A tryptophan, flanked by a histidine and an arginine, sits in a loop of a thioredoxin family protein from Bacteroidota. This protein is our target, and the binder is a nanobody that covers the tryptophan and its surroundings. Every structure described here is a computed model, and every binding outcome is a prediction drawn from such models, not a measurement.

The target's sequence is: MKWIELKEAGQLEAINKASSEKAQIIFKHSTQCNISADAMDEMNKMDAEAWYLDLLAHRDISNLIAEQYQIRHQSPQVLVIKNNEVVYHESHWRIKAEVIKEASAS

The starting nanobody is: QVQLQESGGGLVQPGGSLRLSCAASGSVIRLSDVGWYRQAPGKQREPVAISYIEGRTAYAEPVKGRFTISRDNAQNKVYLQMNSLKPEDTAVYYCWLNNSERYFLSWGQGTQVTVSS

The two are predicted to dock like this:
Amino acid sequence: MKWIELKEAGQLEAINKASSEKAQIIFKHSTQCNISADAMDEMNKMDAEAWYLDLLAHRDISNLIAEQYQIRHQSPQVLVIKNNEVVYHESHWRIKAEVIKEASAS
Amino acid sequence: QVQLQESGGGLVQPGGSLRLSCAASGSVIRLSDVGWYRQAPGKQREPVAISYIEGRTAYAEPVKGRFTISRDNAQNKVYLQMNSLKPEDTAVYYCWLNNSERYFLSWGQGTQVTVSS
Repeated sequence: MKWIELKEAGQLEAINKASSEKAQIIFKHSTQCNISADAMDEMNKMDAEAWYLDLLAHRDISNLIAEQYQIRHQSPQVLVIKNNEVVYHESHWRIKAEVIKEASAS
Repeated sequence: QVQLQESGGGLVQPGGSLRLSCAASGSVIRLSDVGWYRQAPGKQREPVAISYIEGRTAYAEPVKGRFTISRDNAQNKVYLQMNSLKPEDTAVYYCWLNNSERYFLSWGQGTQVTVSS
């Protein structure tokens, strides 16, 4: 897994544009959350690239994601974006690498 | 900070039933996703059930059809009804709460459930 820091609001526009060519994966994580650590271990099973959002540092970006895509914030949360739309999202212990791979491929 | 306190654990025979309760300090259950995890001796803590704020529920495969999560937002409590209990259900059961608007997660201290003949 290759992690790219999502730490500036302007990166959301870049993510949206890139989503027309290749599925984009956003992962919201909190270091104060054991469930987030388990979800990160699950994500690390993939050989893929994903955006890492530190929820303790960047609540503003987390709120923008929820507003822009109309998907309530959850922690941890994964979103798969294609053509400016979230085609898959999941949270908590239900985050599974195989489902993310399937959503990303098509 | 929210405090969670579980109750209702105990010793029960296989096939029996128990109802776990989790009380939260403050009026936060109605604003939160809530759920149950369990940890058997020598094993990692594993998920059991979740109740989402919008009313959807989900269960781990080993307990599907036997356990039911519910919530009482007015009394600020969450419940786990456990039916058809098996020795494999023996664990410490933890309630948890994840508040999306306040960006916090809380765990209870746990209640022991023992299923043994």

Numbering runs sequentially along each chain and follows no antibody scheme. At the start, the binder's framework residues Tyr37, Pro47 and Trp107 together cover target Ile35 and Trp93. Binder Asp33 in CDR1 and Glu54 in CDR2 form salt bridges with target Arg72, while CDR3 lies along target His73, Ser75 and His92 and reaches a nearby helix. Mutations are always in the binder, and each variant is built on the best design so far, called the template.

Which binds the target more strongly, the starting design or its Ser100Thr variant? The starting design, by a wide predicted margin, so it remains the template. Binder Ser100, in CDR3, hydrogen-bonds to target Arg72 and to the backbone of target His73, against which it also rests. Threonine keeps the hydroxyl but adds a methyl group, which may crowd this spot. The variant cannot be placed reliably on the target, so that explanation is an inference.

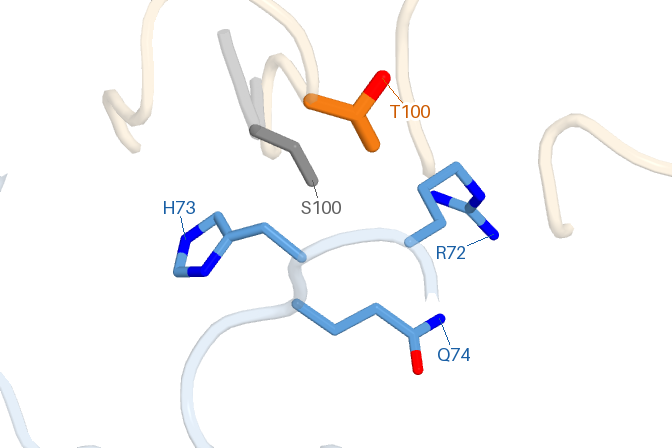
Ser100Thr, with the old side chain in gray, the new one in orange, and target Arg72, His73 and Gln74 in blue. Throughout, dashed lines are the polar contacts of just the one model drawn; a bond that most other predictions lack is treated as absent in the text.

What is the binding outcome of Tyr52Glu? A predicted improvement, and the variant becomes the template. The CDR2 tyrosine lies against target His92 and Arg94 and hydrogen-bonds to the latter. Glutamate instead hydrogen-bonds to target Gln74 and Ser91. Nearby, binder Arg56 gains a salt bridge with target Glu90 and leans on target Arg94, which also bonds to the backbone of binder Thr57. This polar network seems to outweigh the cost of putting the new acid near target Glu90.

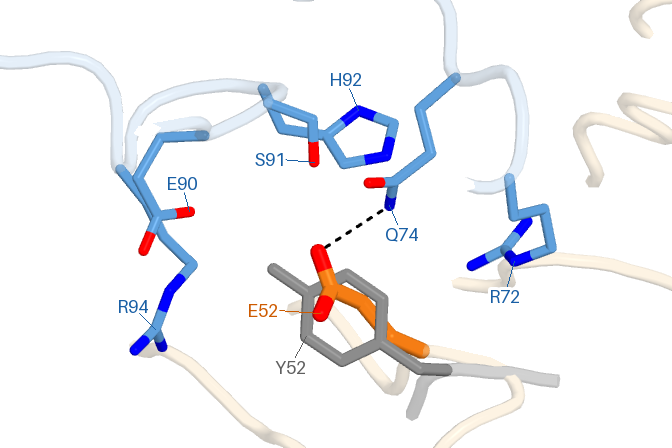
Tyr52Glu among target Arg72, Gln74, Glu90, Ser91, His92 and Arg94.

Is the binder weaker or stronger with Arg56Trp? Far weaker in the prediction, so arginine stays. This CDR2 residue pairs with target Glu90 and lies against target Arg94 despite their shared positive charge. With tryptophan, no dependable binding arrangement emerges. A rigid, neutral ring cannot supply the salt bridge and may not fit where a flexible chain does.

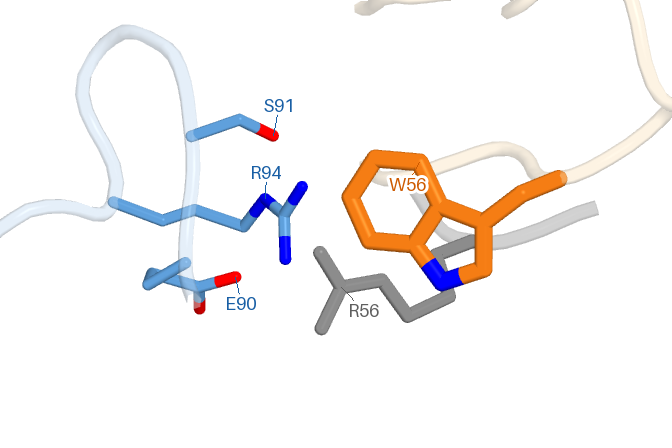
Arg56Trp beside target Glu90, Ser91 and Arg94.

Suppose the template carries Asp33Tyr + Ala58Lys. Does it become a poorer binder? Yes, it is predicted to be much poorer, and neither mutation is kept. Binder Asp33 pairs with target Arg72 and hydrogen-bonds to target Gln74 and His92, while binder Ala58 in CDR2 touches target Arg94. The variant's position on the target is uncertain. Tyrosine removes a well-partnered charge and lysine brings a positive one toward an arginine, so either or both could be responsible.

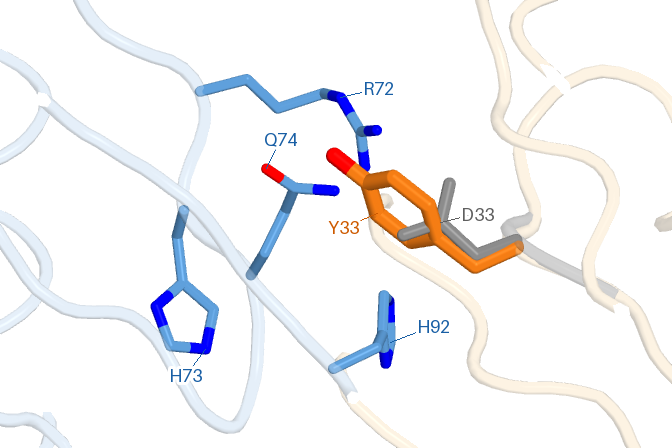
Asp33Tyr, with the variant laid onto the template's pose, near target Arg72, His73, Gln74 and His92.

How does Glu54Asp rank against the template? The template is predicted to bind more strongly and is retained. Binder Glu54 forms a salt bridge with target Arg72, whereas aspartate, one carbon shorter, hardly reaches it. Other contacts shift too: binder Tyr37 gains contacts with target Asn34 and Ile35, and target His92 trades packing against binder Trp96 for binder Glu52. The likely lesson is that a charge needs enough reach to meet its partner.

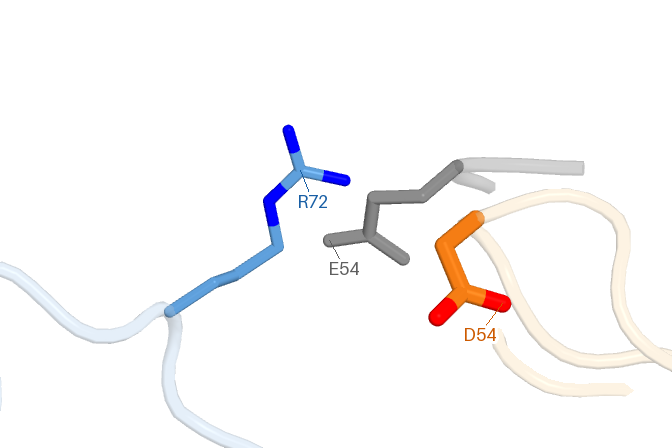
Glu54Asp next to target Arg72.

What does Arg102Glu do to binding? It improves predicted binding and is carried forward. At this CDR3 position, both side chains only graze target Arg59, and the variant loses the backbone hydrogen bond between binder Thr57 and target Arg94. Direct contacts therefore do not explain the gain. Charges act at a distance, however, and a negative residue may suit the neighborhood of an arginine better than a positive one.

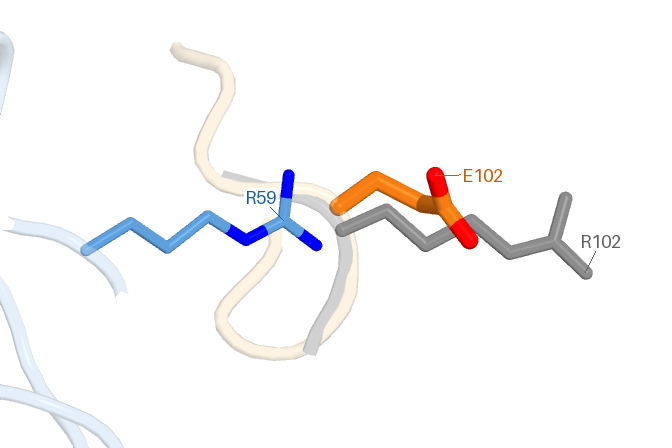
Arg102Glu and target Arg59.

Weaker or stronger: Glu54Asp, now that the template carries Glu102? Much weaker, by prediction, and Glu54 stays. Again the shorter acid gives up the salt bridge with target Arg72. Binder Glu52 gains a salt bridge with target Arg94 and binder Thr57 regains its bond there, while binder Ala58 loses touch with that arginine. The new contacts apparently cannot make up for the lost ones.

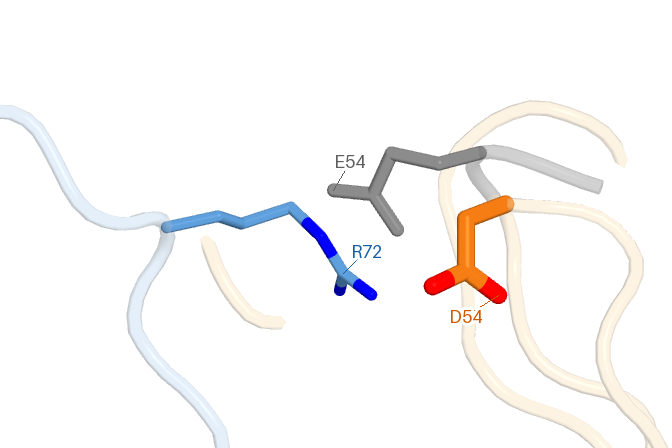
Glu54Asp in the template carrying Glu102, shown with target Arg72.

Would Asp33Glu + Glu54Arg make this a poorer binder? Yes, a far poorer one is expected, and the template is unchanged. Both original acids pair with target Arg72, and the variant has no trustworthy placement on the target. Arginine at binder position 54 probably turns attraction into repulsion, and a longer acid at 33 may disturb the hydrogen bonds to target Gln74 and His92. Their effects cannot be separated here.

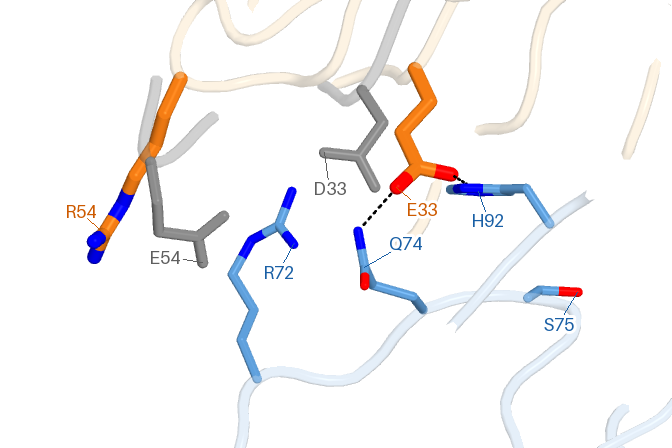
Asp33Glu + Glu54Arg with target Arg72, Gln74, Ser75 and His92.

Between Ser100Pro and the template, which binds more strongly? The prediction favors the template, which keeps its serine. Proline still rests on target His73, but the hydrogen bonds to that residue's backbone and to target Arg72 disappear. Proline has neither a hydroxyl nor a backbone NH, which suggests that this position needs hydrogen bonding as well as a suitable size.

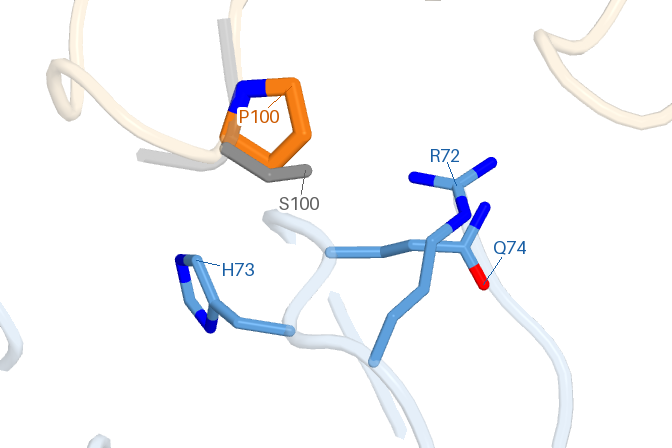
Ser100Pro beside target Arg72, His73 and Gln74.

What outcome follows from Leu105Gln? A gain in predicted binding, giving a new template. Both side chains at this CDR3 position lie against target Cys33, and elsewhere binder Tyr37 loses its contact with target Trp93. Neither observation accounts for the improvement. An amide may be more comfortable than a greasy side chain here, but that is conjecture.

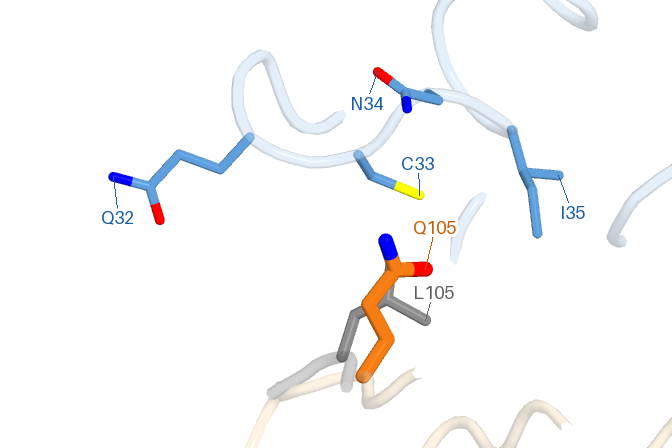
Leu105Gln near target Gln32, Cys33, Asn34 and Ile35.

Does Asn98Phe + Glu102Asp leave the binder weaker or stronger? Neither: predicted binding is about the same, and the template stands. Binder Asn98, in CDR3, hydrogen-bonds to the backbone of target Ser75 and touches target His92. Phenylalanine loses that bond but spreads across target His73, Gln74, Ser75 and His92, while either acid at 102 only brushes target Arg59. Binder Ser100 also gains packing against target Arg72, and binder Glu52 loses its bond to target Ser91. Added packing may roughly offset lost hydrogen bonding.

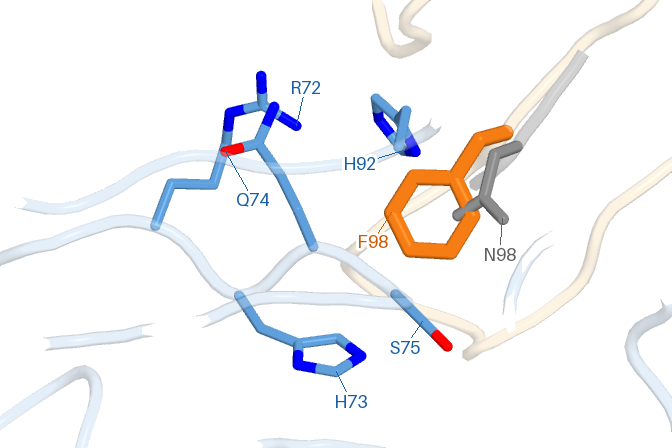
Asn98Phe among target Arg72, His73, Gln74, Ser75 and His92.

Imagine Asn98Asp + Phe104Tyr in place. Is this a poorer binder? No, it is predicted to be a better one, and both mutations join the template. Binder Asp98 keeps the bond to the backbone of target Ser75 and adds one to target His92, which loses its hydrogen bond with binder Asp33. Binder Ser100 also settles against target Arg72. Neither aromatic residue at CDR3 position 104 has a lasting contact with the target, so Asp98 is the more visible candidate, but no variant isolates it.

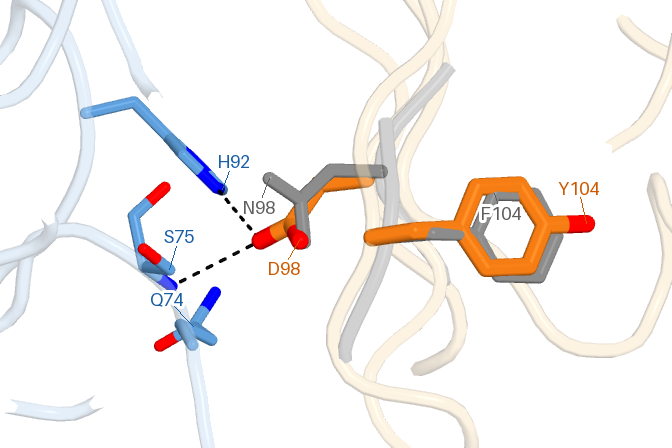
Asn98Asp + Phe104Tyr with target Gln74, Ser75 and His92.

Set Ile53Tyr + Gln105Thr against the template: which is stronger? The template is expected to bind better, so both mutations are dropped. In CDR2, tyrosine lies against target Arg72 as isoleucine does. At binder position 105, the shorter threonine all but loses glutamine's contact with target Cys33. That loss may matter, although a cost from the bulkier ring cannot be excluded.

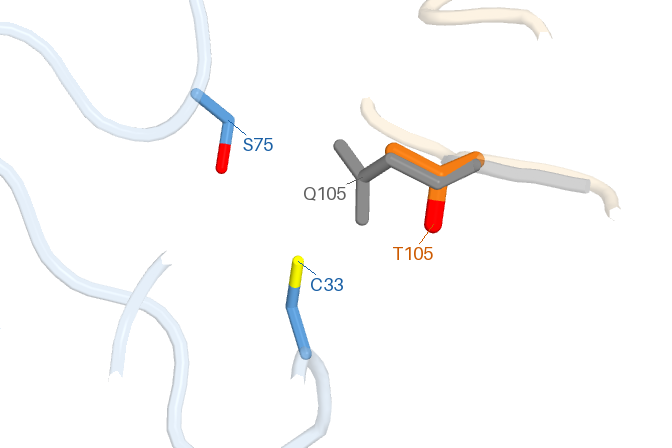
Gln105Thr beside target Cys33 and Ser75.

What happens to binding with Asp33Trp? A large predicted reduction, so aspartate remains. Tryptophan presses against target Gln74, Ser91 and His92 but forfeits the salt bridge with target Arg72 and the hydrogen bond to target Gln74. Binder Glu52 also loses its bonds to target Gln74 and Ser91, and binder Ser100 its bond to target Arg72. The large ring seems to break up a shared polar network, and a new bond from binder Gln105 to the backbone of target Ser75 does not compensate.

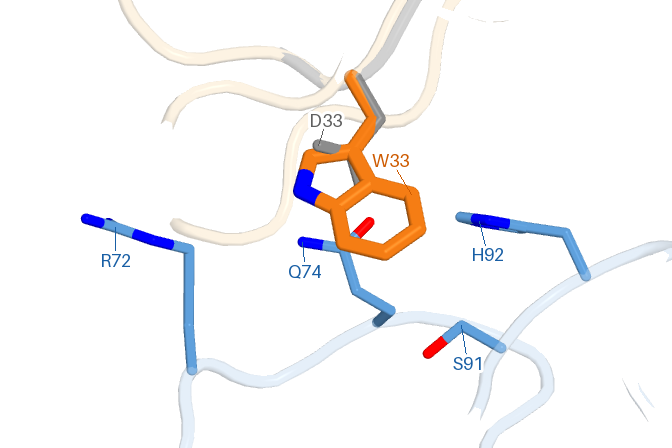
Asp33Trp among target Arg72, Gln74, Ser91 and His92.

Is binding weaker or stronger with Ser100Arg? Weaker, as modeled, and serine is retained. Arginine lies along target His73 and Gln74 but lacks serine's hydrogen bonds and puts a positive charge beside target Arg72. That target residue loses its salt bridge with binder Asp33 and its contact with binder Ile53, plausibly through repulsion. Binder Gln105 gains a hydrogen bond to target Ser75, apparently too little in exchange.

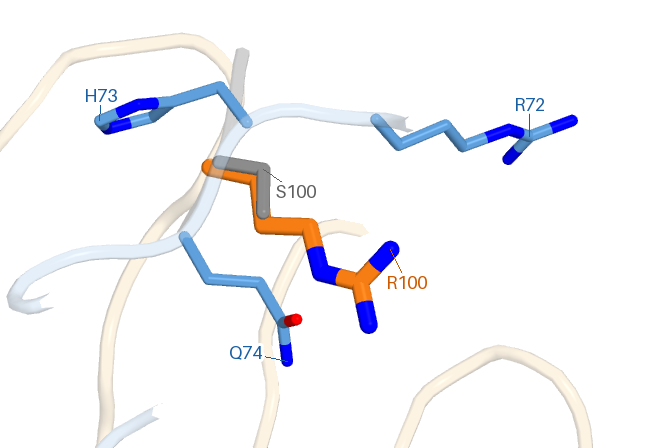
Ser100Arg next to target Arg72, His73 and Gln74.

If Glu52Asp is present, does binding suffer? Yes, the variant is predicted to be poorer, and glutamate stays. Binder Glu52 hydrogen-bonds to target Gln74 and Ser91, whereas aspartate bonds to neither and only skims target Arg72. Binder Ser100 also stops packing against that arginine. As at position 54, the same charge on a shorter chain seems to fall short of its partners.

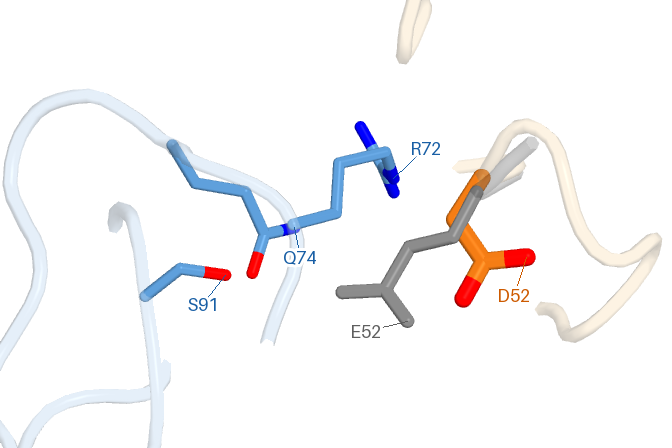
Glu52Asp with target Arg72, Gln74 and Ser91.

The best design overall carries Tyr52Glu + Asn98Asp + Arg102Glu + Phe104Tyr + Leu105Gln. It is predicted to bind far better than the starting nanobody, and its interface is modeled with confidence.

Its sequence is: QVQLQESGGGLVQPGGSLRLSCAASGSVIRLSDVGWYRQAPGKQREPVAISEIEGRTAYAEPVKGRFTISRDNAQNKVYLQMNSLKPEDTAVYYCWLDNSEEYYQSWGQGTQVTVSS

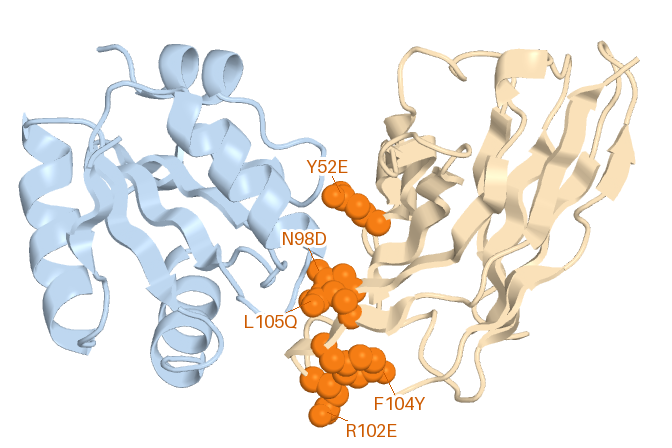
The whole final complex, with the target in pale blue, the binder in pale orange and the side chains that differ from the start as orange spheres.

What, then, does this target want from a binder? The predictions favor well-placed acids and hydrogen bonds around target Arg72, Gln74 and His92. On the binder, that means aspartate at 33 and glutamate at 54 to pair with target Arg72, and a small serine at 100 to hydrogen-bond to it. Glutamate at 52 reaches target Gln74 and Ser91, and arginine at 56 meets target Glu90. The predictions also favor glutamate at 102 and glutamine at 105, for less clear reasons, and Asp98 together with Tyr104.

Around this polar center, binder Tyr37, Trp96 and Trp107 cover target Ile35, binder Pro47, Ile50 and Ala58 meet target Trp93, and binder Tyr103 reaches the helix bearing target Ser62 and Asn63. None of these is varied alone, so their importance is inferred from the modeled contacts. The predictions disfavor shortening the glutamates at 52 and 54, placing large aromatic rings at 33 or 56, bringing positive charge toward target Arg72, and replacing binder Ser100, even with something as similar as threonine.